# Designing a minibinder against cellular retinoic acid-binding protein 2

The target is bovine cellular retinoic acid-binding protein 2, a small intracellular carrier of retinoic acid.

Target sequence: MPNFSGNWKIIRSENFEDLLKVLGVNVMLRKIAVAAASKPAVEIKQEGDTFYIKTSTTVRTTEINFKIGEEFEEQTVDGRPCKSLVKWESENKMVCEQRLLKGEGPKTSWTRELTNDGELILTMTADDIVCTRVYVRE

Starting design, a 79-residue helical minibinder: GEEELEEAIPEIIELAEEAREGDPEARRRARRLVRRQPPEDRDLFRAIWRLFFEAGNGDPEAQEDAFRELQRVLRRRQQ

Structure prediction before any mutation:
């Protein structure tokens, strides 16, 4: 079975600014956020259905811990607190649906998928916009 | 205007990253870039510099402080 564990570096990113735009992030903050998120370092530790994911950039470090099938708290990509629930879509792809803790906004979700070529594909979705970020192991 | 800010913001960020990597010319270029901006825009560029250069060394408290300052500056501009 594929295992997501490893240290991952980004090699491709598409539509991240468009994703932030649909979420209502103003243009100046979008430019700053795109730069801040341009070179993330991602560490994943997986043991069975239990995951730890640490994302580090020049200006911010986040950590999430979750088990498949159990809700946990995190933030949407634009920083709003949410409840997240991750389920396996296939042996190599997990899908996370999110709901905001307070307020309203576009529906958000993310997926993480391992390809046969050893790439990790993160998608982040807000309404109709899909941002794709692709990583390889260091 | 706003279009010129959109072009200059990536530039100051790149200079901050170069300076963090040890390029002494990057700091001098950043100072010149800030001075070229209208006086009302300079606080924005200094806040961005603080976030990417000073806080970019991974100190979470410095990152929070710099981000809070940036948000304050952006909010003031929207009034």
């Amino acid at each position: 079975m594929p295992n997501f564990s490893g240290n991952w570096k980004i090699i491709r990113s598409e539509n991240f600014e468009d994703l932030l735009k649909v979420l209502g992030v103003n243009v100046m903050l979008r430019k700053i956020a795109v730069a801040a998120a341009s070179k993330p370092a991602v560490e994943i530790k997986q043991e069975g259905d239990t995951f730890y994911i640490k994302t580090s950039t020049t200006v911010r470090t986040t950590e999430i811990n979750f088990k498949i099938g159990e809700e946990f708290e995190e933030q949407t990509v634009d920083g709003r607190p949410c409840k997240s629930l991750v389920k396996w879509e296939s042996e190599n792809k997990m899908v996370c649906e999110q709901r905001l803790l307070k307020g309203e906004g576009p529906k958000t979700s993310w997926t993480r998928e391992l390809t046969n070529d050893g790439e990790l594909i993160l998608t982040m979705t807000a309404d109709d916009i899909v941002c794709t970020r692709v990583y390889v192991r260091e | 205007g706003e279009e010129e800010l959109e072009e200059a913001i990536p530039e100051i960020i790149e200079l901050a990253e170069e300076a963090r990597e040890g390029d002494p010319e990057a700091r001098r270029r950043a100072r010149r870039l800030v001075r070229r901006q209208p006086p009302e825009d300079r606080d924005l560029f200094r806040a961005i510099w603080r976030l990417f250069f000073e806080a970019g060394n991974g100190d979470p408290e410095a990152q929070e402080d710099a981000f809070r300052e940036l948000q304050r500056v952006l909010r003031r501009r929207q009034q």

The site spans a helical stretch of the target, around V27 to A36, and a neighboring turn between strands, T57 to T61. All structures here, and all judgments of whether an edit strengthens, weakens or maintains binding, are computed rather than measured. Each variant edits the baseline, the best binder so far.

## 1. L44F and F67W

Problem: What do L44F in helix 3 and F67W in helix 4 do to binding?

Solution: Predicted affinity rises, and this variant becomes the baseline. L44 only grazed the target's M28, whereas F44 packs against M28 and I32. F67 had no steady contact, but W67 reaches the target's L29, I32, A36 and V59 and hydrogen-bonds to V59's backbone. Both larger rings plausibly cover more nonpolar surface.

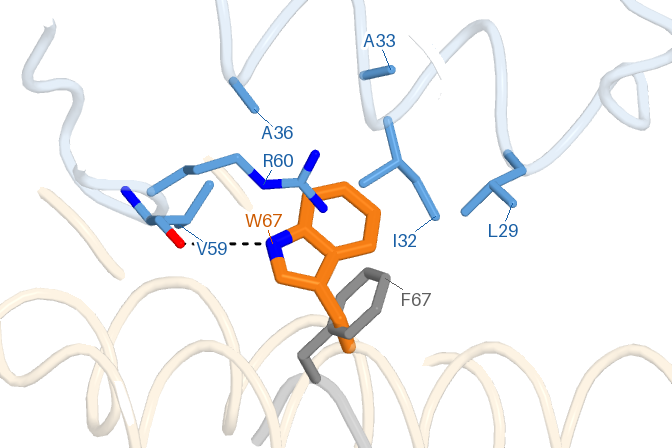
F67W beside target L29, I32, A36 and V59, with the old side chain gray, the new one orange and target residues blue. Here and below, any dashes link polar atoms that lie close in one sampled model; the text goes by what most predictions agree on, which may be fewer bonds.

## 2. A30G and L74F

Problem: How does the binder fare with A30G in helix 2 and L74F in helix 4?

Solution: Computed binding goes up, so both edits join the baseline. Position 30 makes no steady target contact either way. F74 keeps leucine's packing on the target's M28 and L29 and adds N26, making the broader ring the likelier contributor.

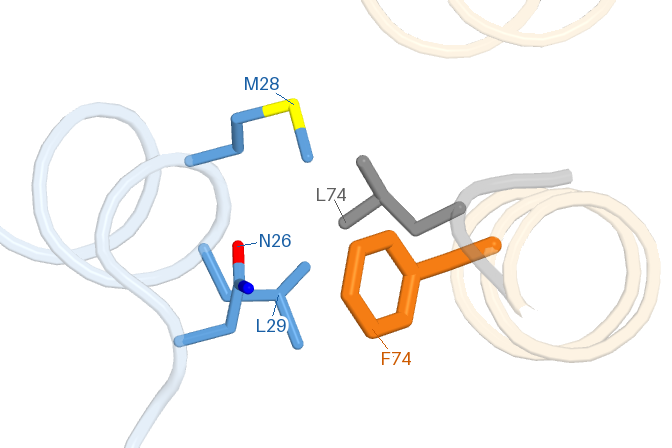
L74F with target N26, M28 and L29.

## 3. F52I and Q78E

Problem: What follows from F52I in helix 3 and Q78E in helix 4?

Solution: Predicted affinity falls sharply, and the baseline stands. F52 lay across the target's I32, A35, A36 and V59, while the shorter, branched isoleucine packs only on T58. Position 78 loses just faint contacts, so the vacated hydrophobic patch probably matters more.

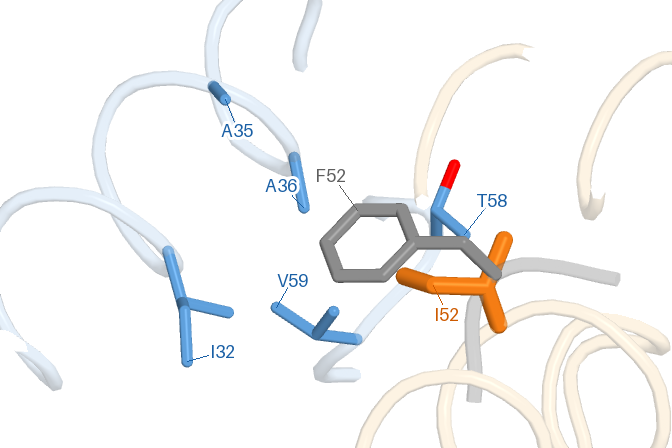
F52I with target I32, A35, A36, T58 and V59.

## 4. I9L and F74R

Problem: What happens with I9L in helix 1 and F74R in helix 4?

Solution: The pair is expected to reduce affinity greatly and is dropped. Position 9 shifts from the target's M28 to K31 and I32. R74 retains the ring's neighbors and even hydrogen-bonds to the target's N26, but placing a charge beside greasy M28 and L29 may cost more than that bond repays.

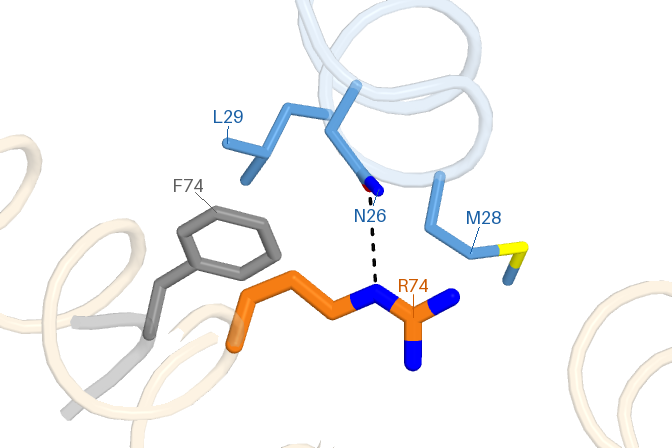
F74R with target N26, M28 and L29.

## 5. E2I and F52L

Problem: How do E2I in helix 1 and F52L affect binding?

Solution: Computed binding goes down steeply, so neither is kept. I2 gains packing on the target's M28, but L52 reaches only T58 and V59, abandoning I32, A35 and A36. Hydrophobicity alone seems insufficient at position 52.

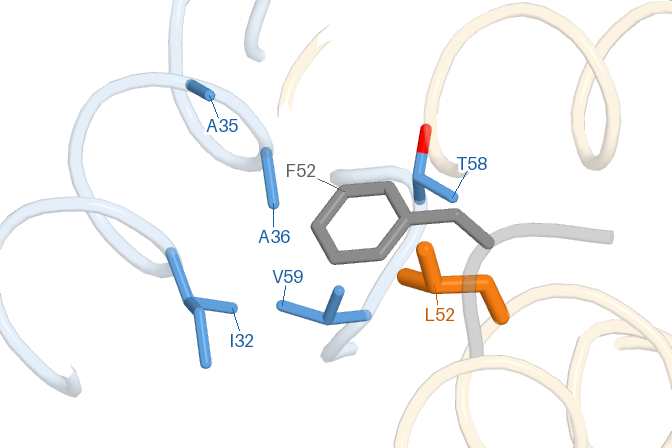
F52L with target I32, A35, A36, T58 and V59.

## 6. E6Y and Q63R

Problem: What comes of E6Y in helix 1 with Q63R in helix 4?

Solution: Predicted affinity falls a long way, leaving the baseline unchanged. Y6 holds the target's V27 but loses K31. R63 keeps hydrogen bonds to the target's T58 and T61, yet loses the one to T61's backbone and the packing on R60. The binder's W67 also loses its hydrogen bond. Arginine may be too long here, and too positive beside the target's R60.

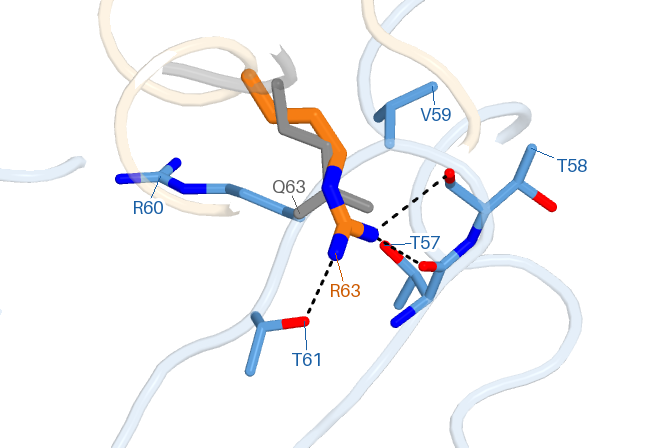
Q63R with target T57 through T61.

## 7. W67L and F74L

Problem: What if both W67 and F74 become leucine?

Solution: This variant is expected to reduce affinity severely and is set aside. W67 packed on the target's I32, A36 and R60 and bonded to V59's backbone. L67 merely brushes V59 and has no side-chain hydrogen-bond donor. L74 also loses the target's N26, so both positions cover less surface.

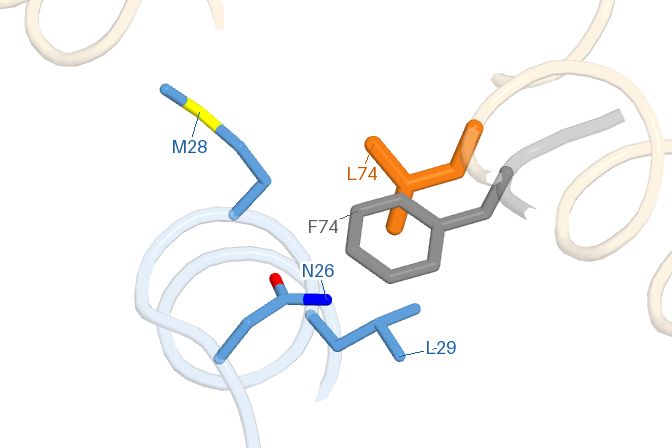
F74L with target N26, M28 and L29.

## 8. F52M and R77K

Problem: Where does F52M with R77K in helix 4 lead?

Solution: Computed binding goes far down, and the baseline stays. M52 retains the target's A35 and A36 but misses I32 and V59, suggesting that a slender chain cannot replace a broad ring. K77 gives up arginine's packing on the target's M28, which may add to the loss.

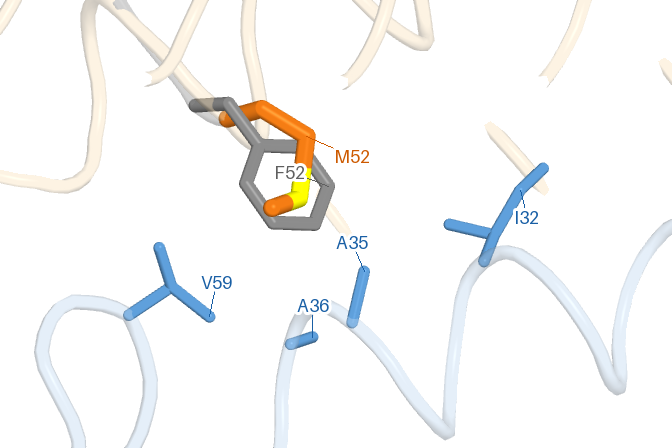
F52M with target I32, A35, A36 and V59.

## 9. L5I and E6G

Problem: How does binding respond to L5I and E6G in helix 1?

Solution: Predicted affinity is about unchanged, and the baseline is retained. I5 packs on the target's M28 as leucine did. G6 gives up packing on the target's V27 and K31, only skimming the latter, so the glutamate's contacts appear dispensable.

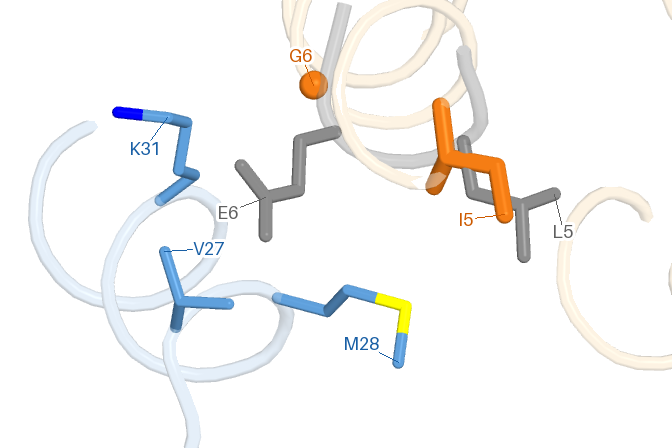
L5I and E6G with target V27, M28 and K31.

## 10. I48F and W67M

Problem: What results from I48F in helix 3 together with W67M?

Solution: Computed binding drops heavily, and both edits are discarded. The modelled arrangement is too uncertain to assign new contacts. I48 and W67 both packed on the target's I32, so crowding by F48 and loss of the tryptophan ring are possible, untested explanations.

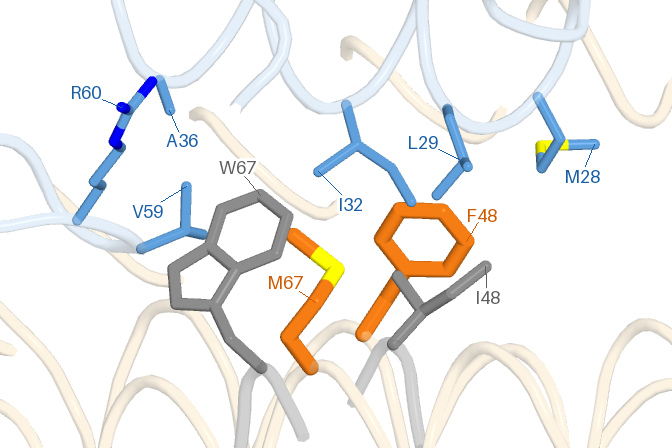
W67M and I48F with target M28, L29, I32, A36, V59 and R60.

## 11. I13L and L70W

Problem: What is the effect of I13L in helix 1 and L70W in helix 4?

Solution: A large fall in predicted affinity rules the pair out. L13 keeps the target's A35 but loses I32, while W70 adds L29 to its I32 contact. The binder's Q63 loses its hydrogen bonds to the target's T61, so the added bulk may shift helix 4 out of position.

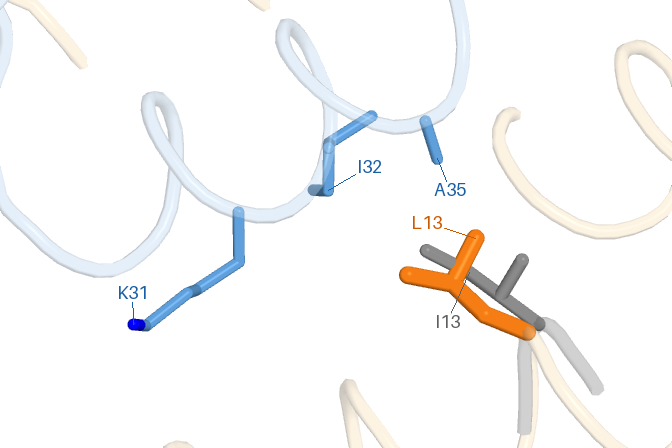
I13L with target K31, I32 and A35.

## 12. E2A and A55R

Problem: What does E2A do alongside A55R in helix 3?

Solution: Computed binding goes down, so the baseline holds. Position 2 still barely reaches the target's M28. R55 packs on the target's T58, which alanine only grazed, and binder E64 gains a salt bridge to target R60. However, binder Q63 loses its bond to T58's backbone, suggesting that arginine disturbs the fit at the turn.

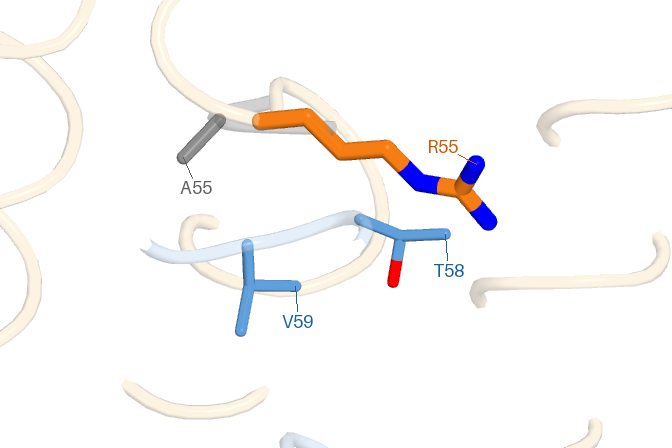
A55R with target T58 and V59.

## 13. E6Q and F74L

Problem: How does F74L fare when paired with E6Q?

Solution: The edits are expected to reduce affinity and are not kept. Q6 trades the target's K31 for M28. L74 touches the same target residues as F74, so its contacts do not explain the decline, though leucine offers less surface. The steeper fall in variant 7, which shares F74L, points to a further cost from W67L.

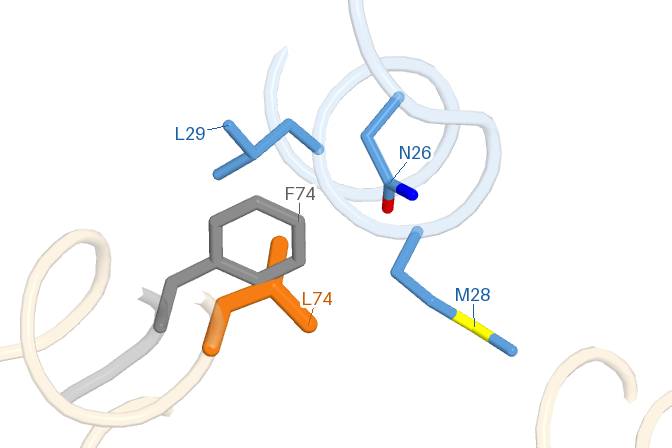
F74L with target N26, M28 and L29.

## 14. G56P and Q78R

Problem: What happens with G56P, in the loop after helix 3, and Q78R?

Solution: Predicted affinity falls, and the baseline remains. P56 loses glycine's light touch on the target's T58 and V59, while R78 just brushes N26. Such faint contacts explain little, although proline may restrict a backbone shape that glycine allows.

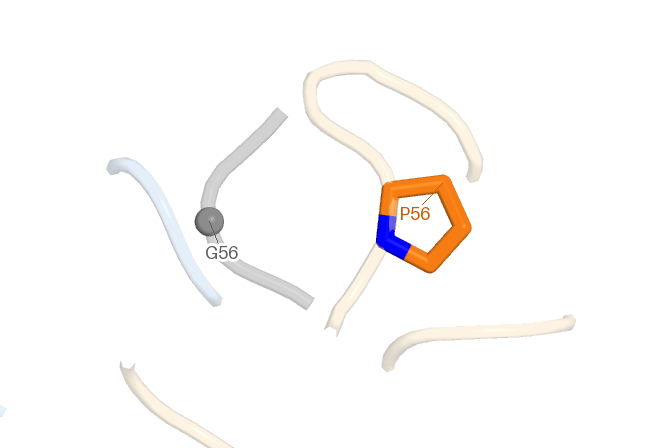
G56P, with the old binder laid onto the new pose and no target residue near enough to draw.

## 15. R20I and W67E

Problem: What follows from R20I in helix 1 with W67E?

Solution: Computed binding goes down drastically, and neither edit survives. I20 loses only a glancing contact with the target's T58. E67 forms a salt bridge with the target's R60 but surrenders tryptophan's packing and backbone bond, and binder Q63 lets go of target T61. An ion pair seems a poor substitute for the ring.

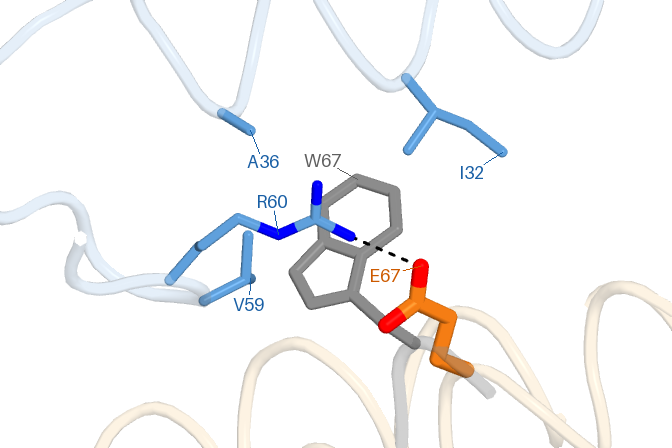
W67E with target I32, A36, V59 and R60.

## 16. Q71F and R77M

Problem: How do Q71F and R77M in helix 4 change binding?

Solution: They are expected to enhance affinity, and both enter the baseline. Q71 had no steady contact, whereas F71 packs on the target's L29. M77 packs on the target's M28 as arginine did, but without a charge. Either edit could be improving the match to this nonpolar surface.

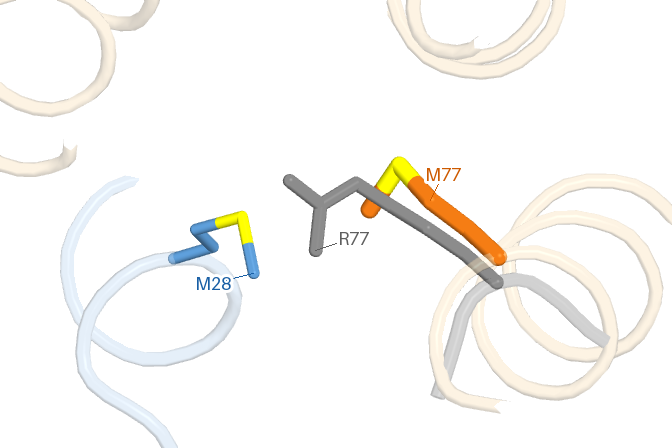
R77M with target M28.

## 17. F44M and F52W

Problem: What comes of F44M and F52W in helix 3?

Solution: Predicted affinity holds roughly level, so the baseline is kept. M44 retains the target's M28 but loses I32. W52 covers the target's I32, A35, A36 and V59 just as phenylalanine did, consistent with this patch favoring an aromatic ring.

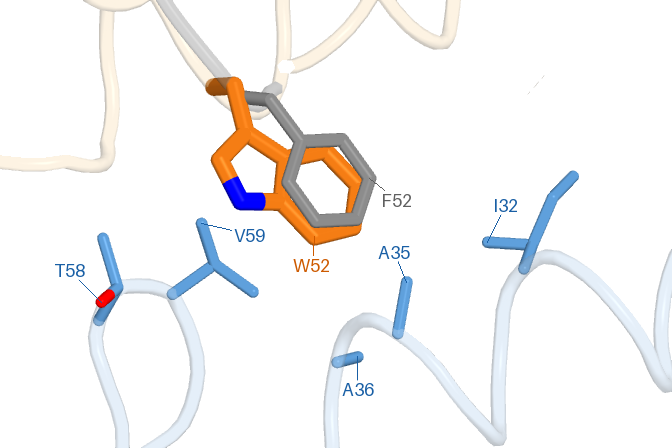
F52W with target I32, A35, A36, T58 and V59.

## What this target wants

The best design is variant 16, carrying L44F, F67W, A30G, L74F, Q71F and R77M. Its predicted binding is far better than the starting design's, and its interface is modelled with confidence.

Final sequence: GEEELEEAIPEIIELAEEAREGDPEARRRGRRLVRRQPPEDRDFFRAIWRLFFEAGNGDPEAQEDAWRELFRVFRRMQQ

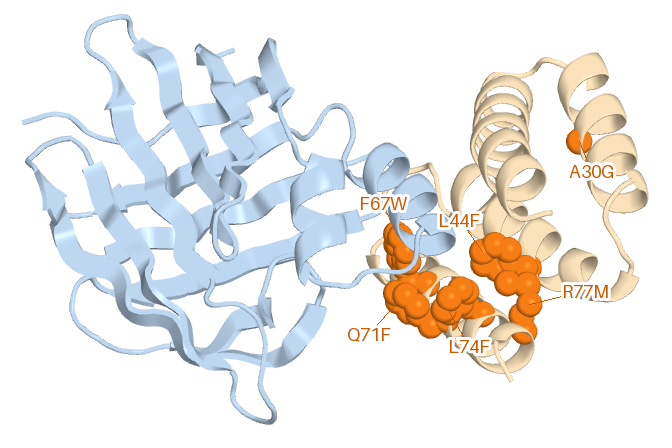
The final complex, with the target pale blue, the binder pale orange and side chains that differ from the start as orange spheres.

Because edits came in pairs, preferences at single positions are inferences. The predictions favor broad nonpolar coverage of the target's M28, L29 and I32, supplied by binder F44, F71, F74 and M77, with aliphatic support at positions 5, 9, 13, 48 and 70. They favor an aromatic ring at binder position 52, bridging the target's helix and V59, and tryptophan at 67, which combines packing with a backbone hydrogen bond. Binder Q63 supplies the polar fit to the target's T58 and T61, while position 6 tolerates even glycine.

The predictions argue against nonaromatic side chains at binder positions 52, 67 and 74, arginine at 55 or 63, proline at 56, and probably extra bulk at 48 or 70. A new salt bridge or hydrogen bond is not expected to make up for lost hydrophobic packing.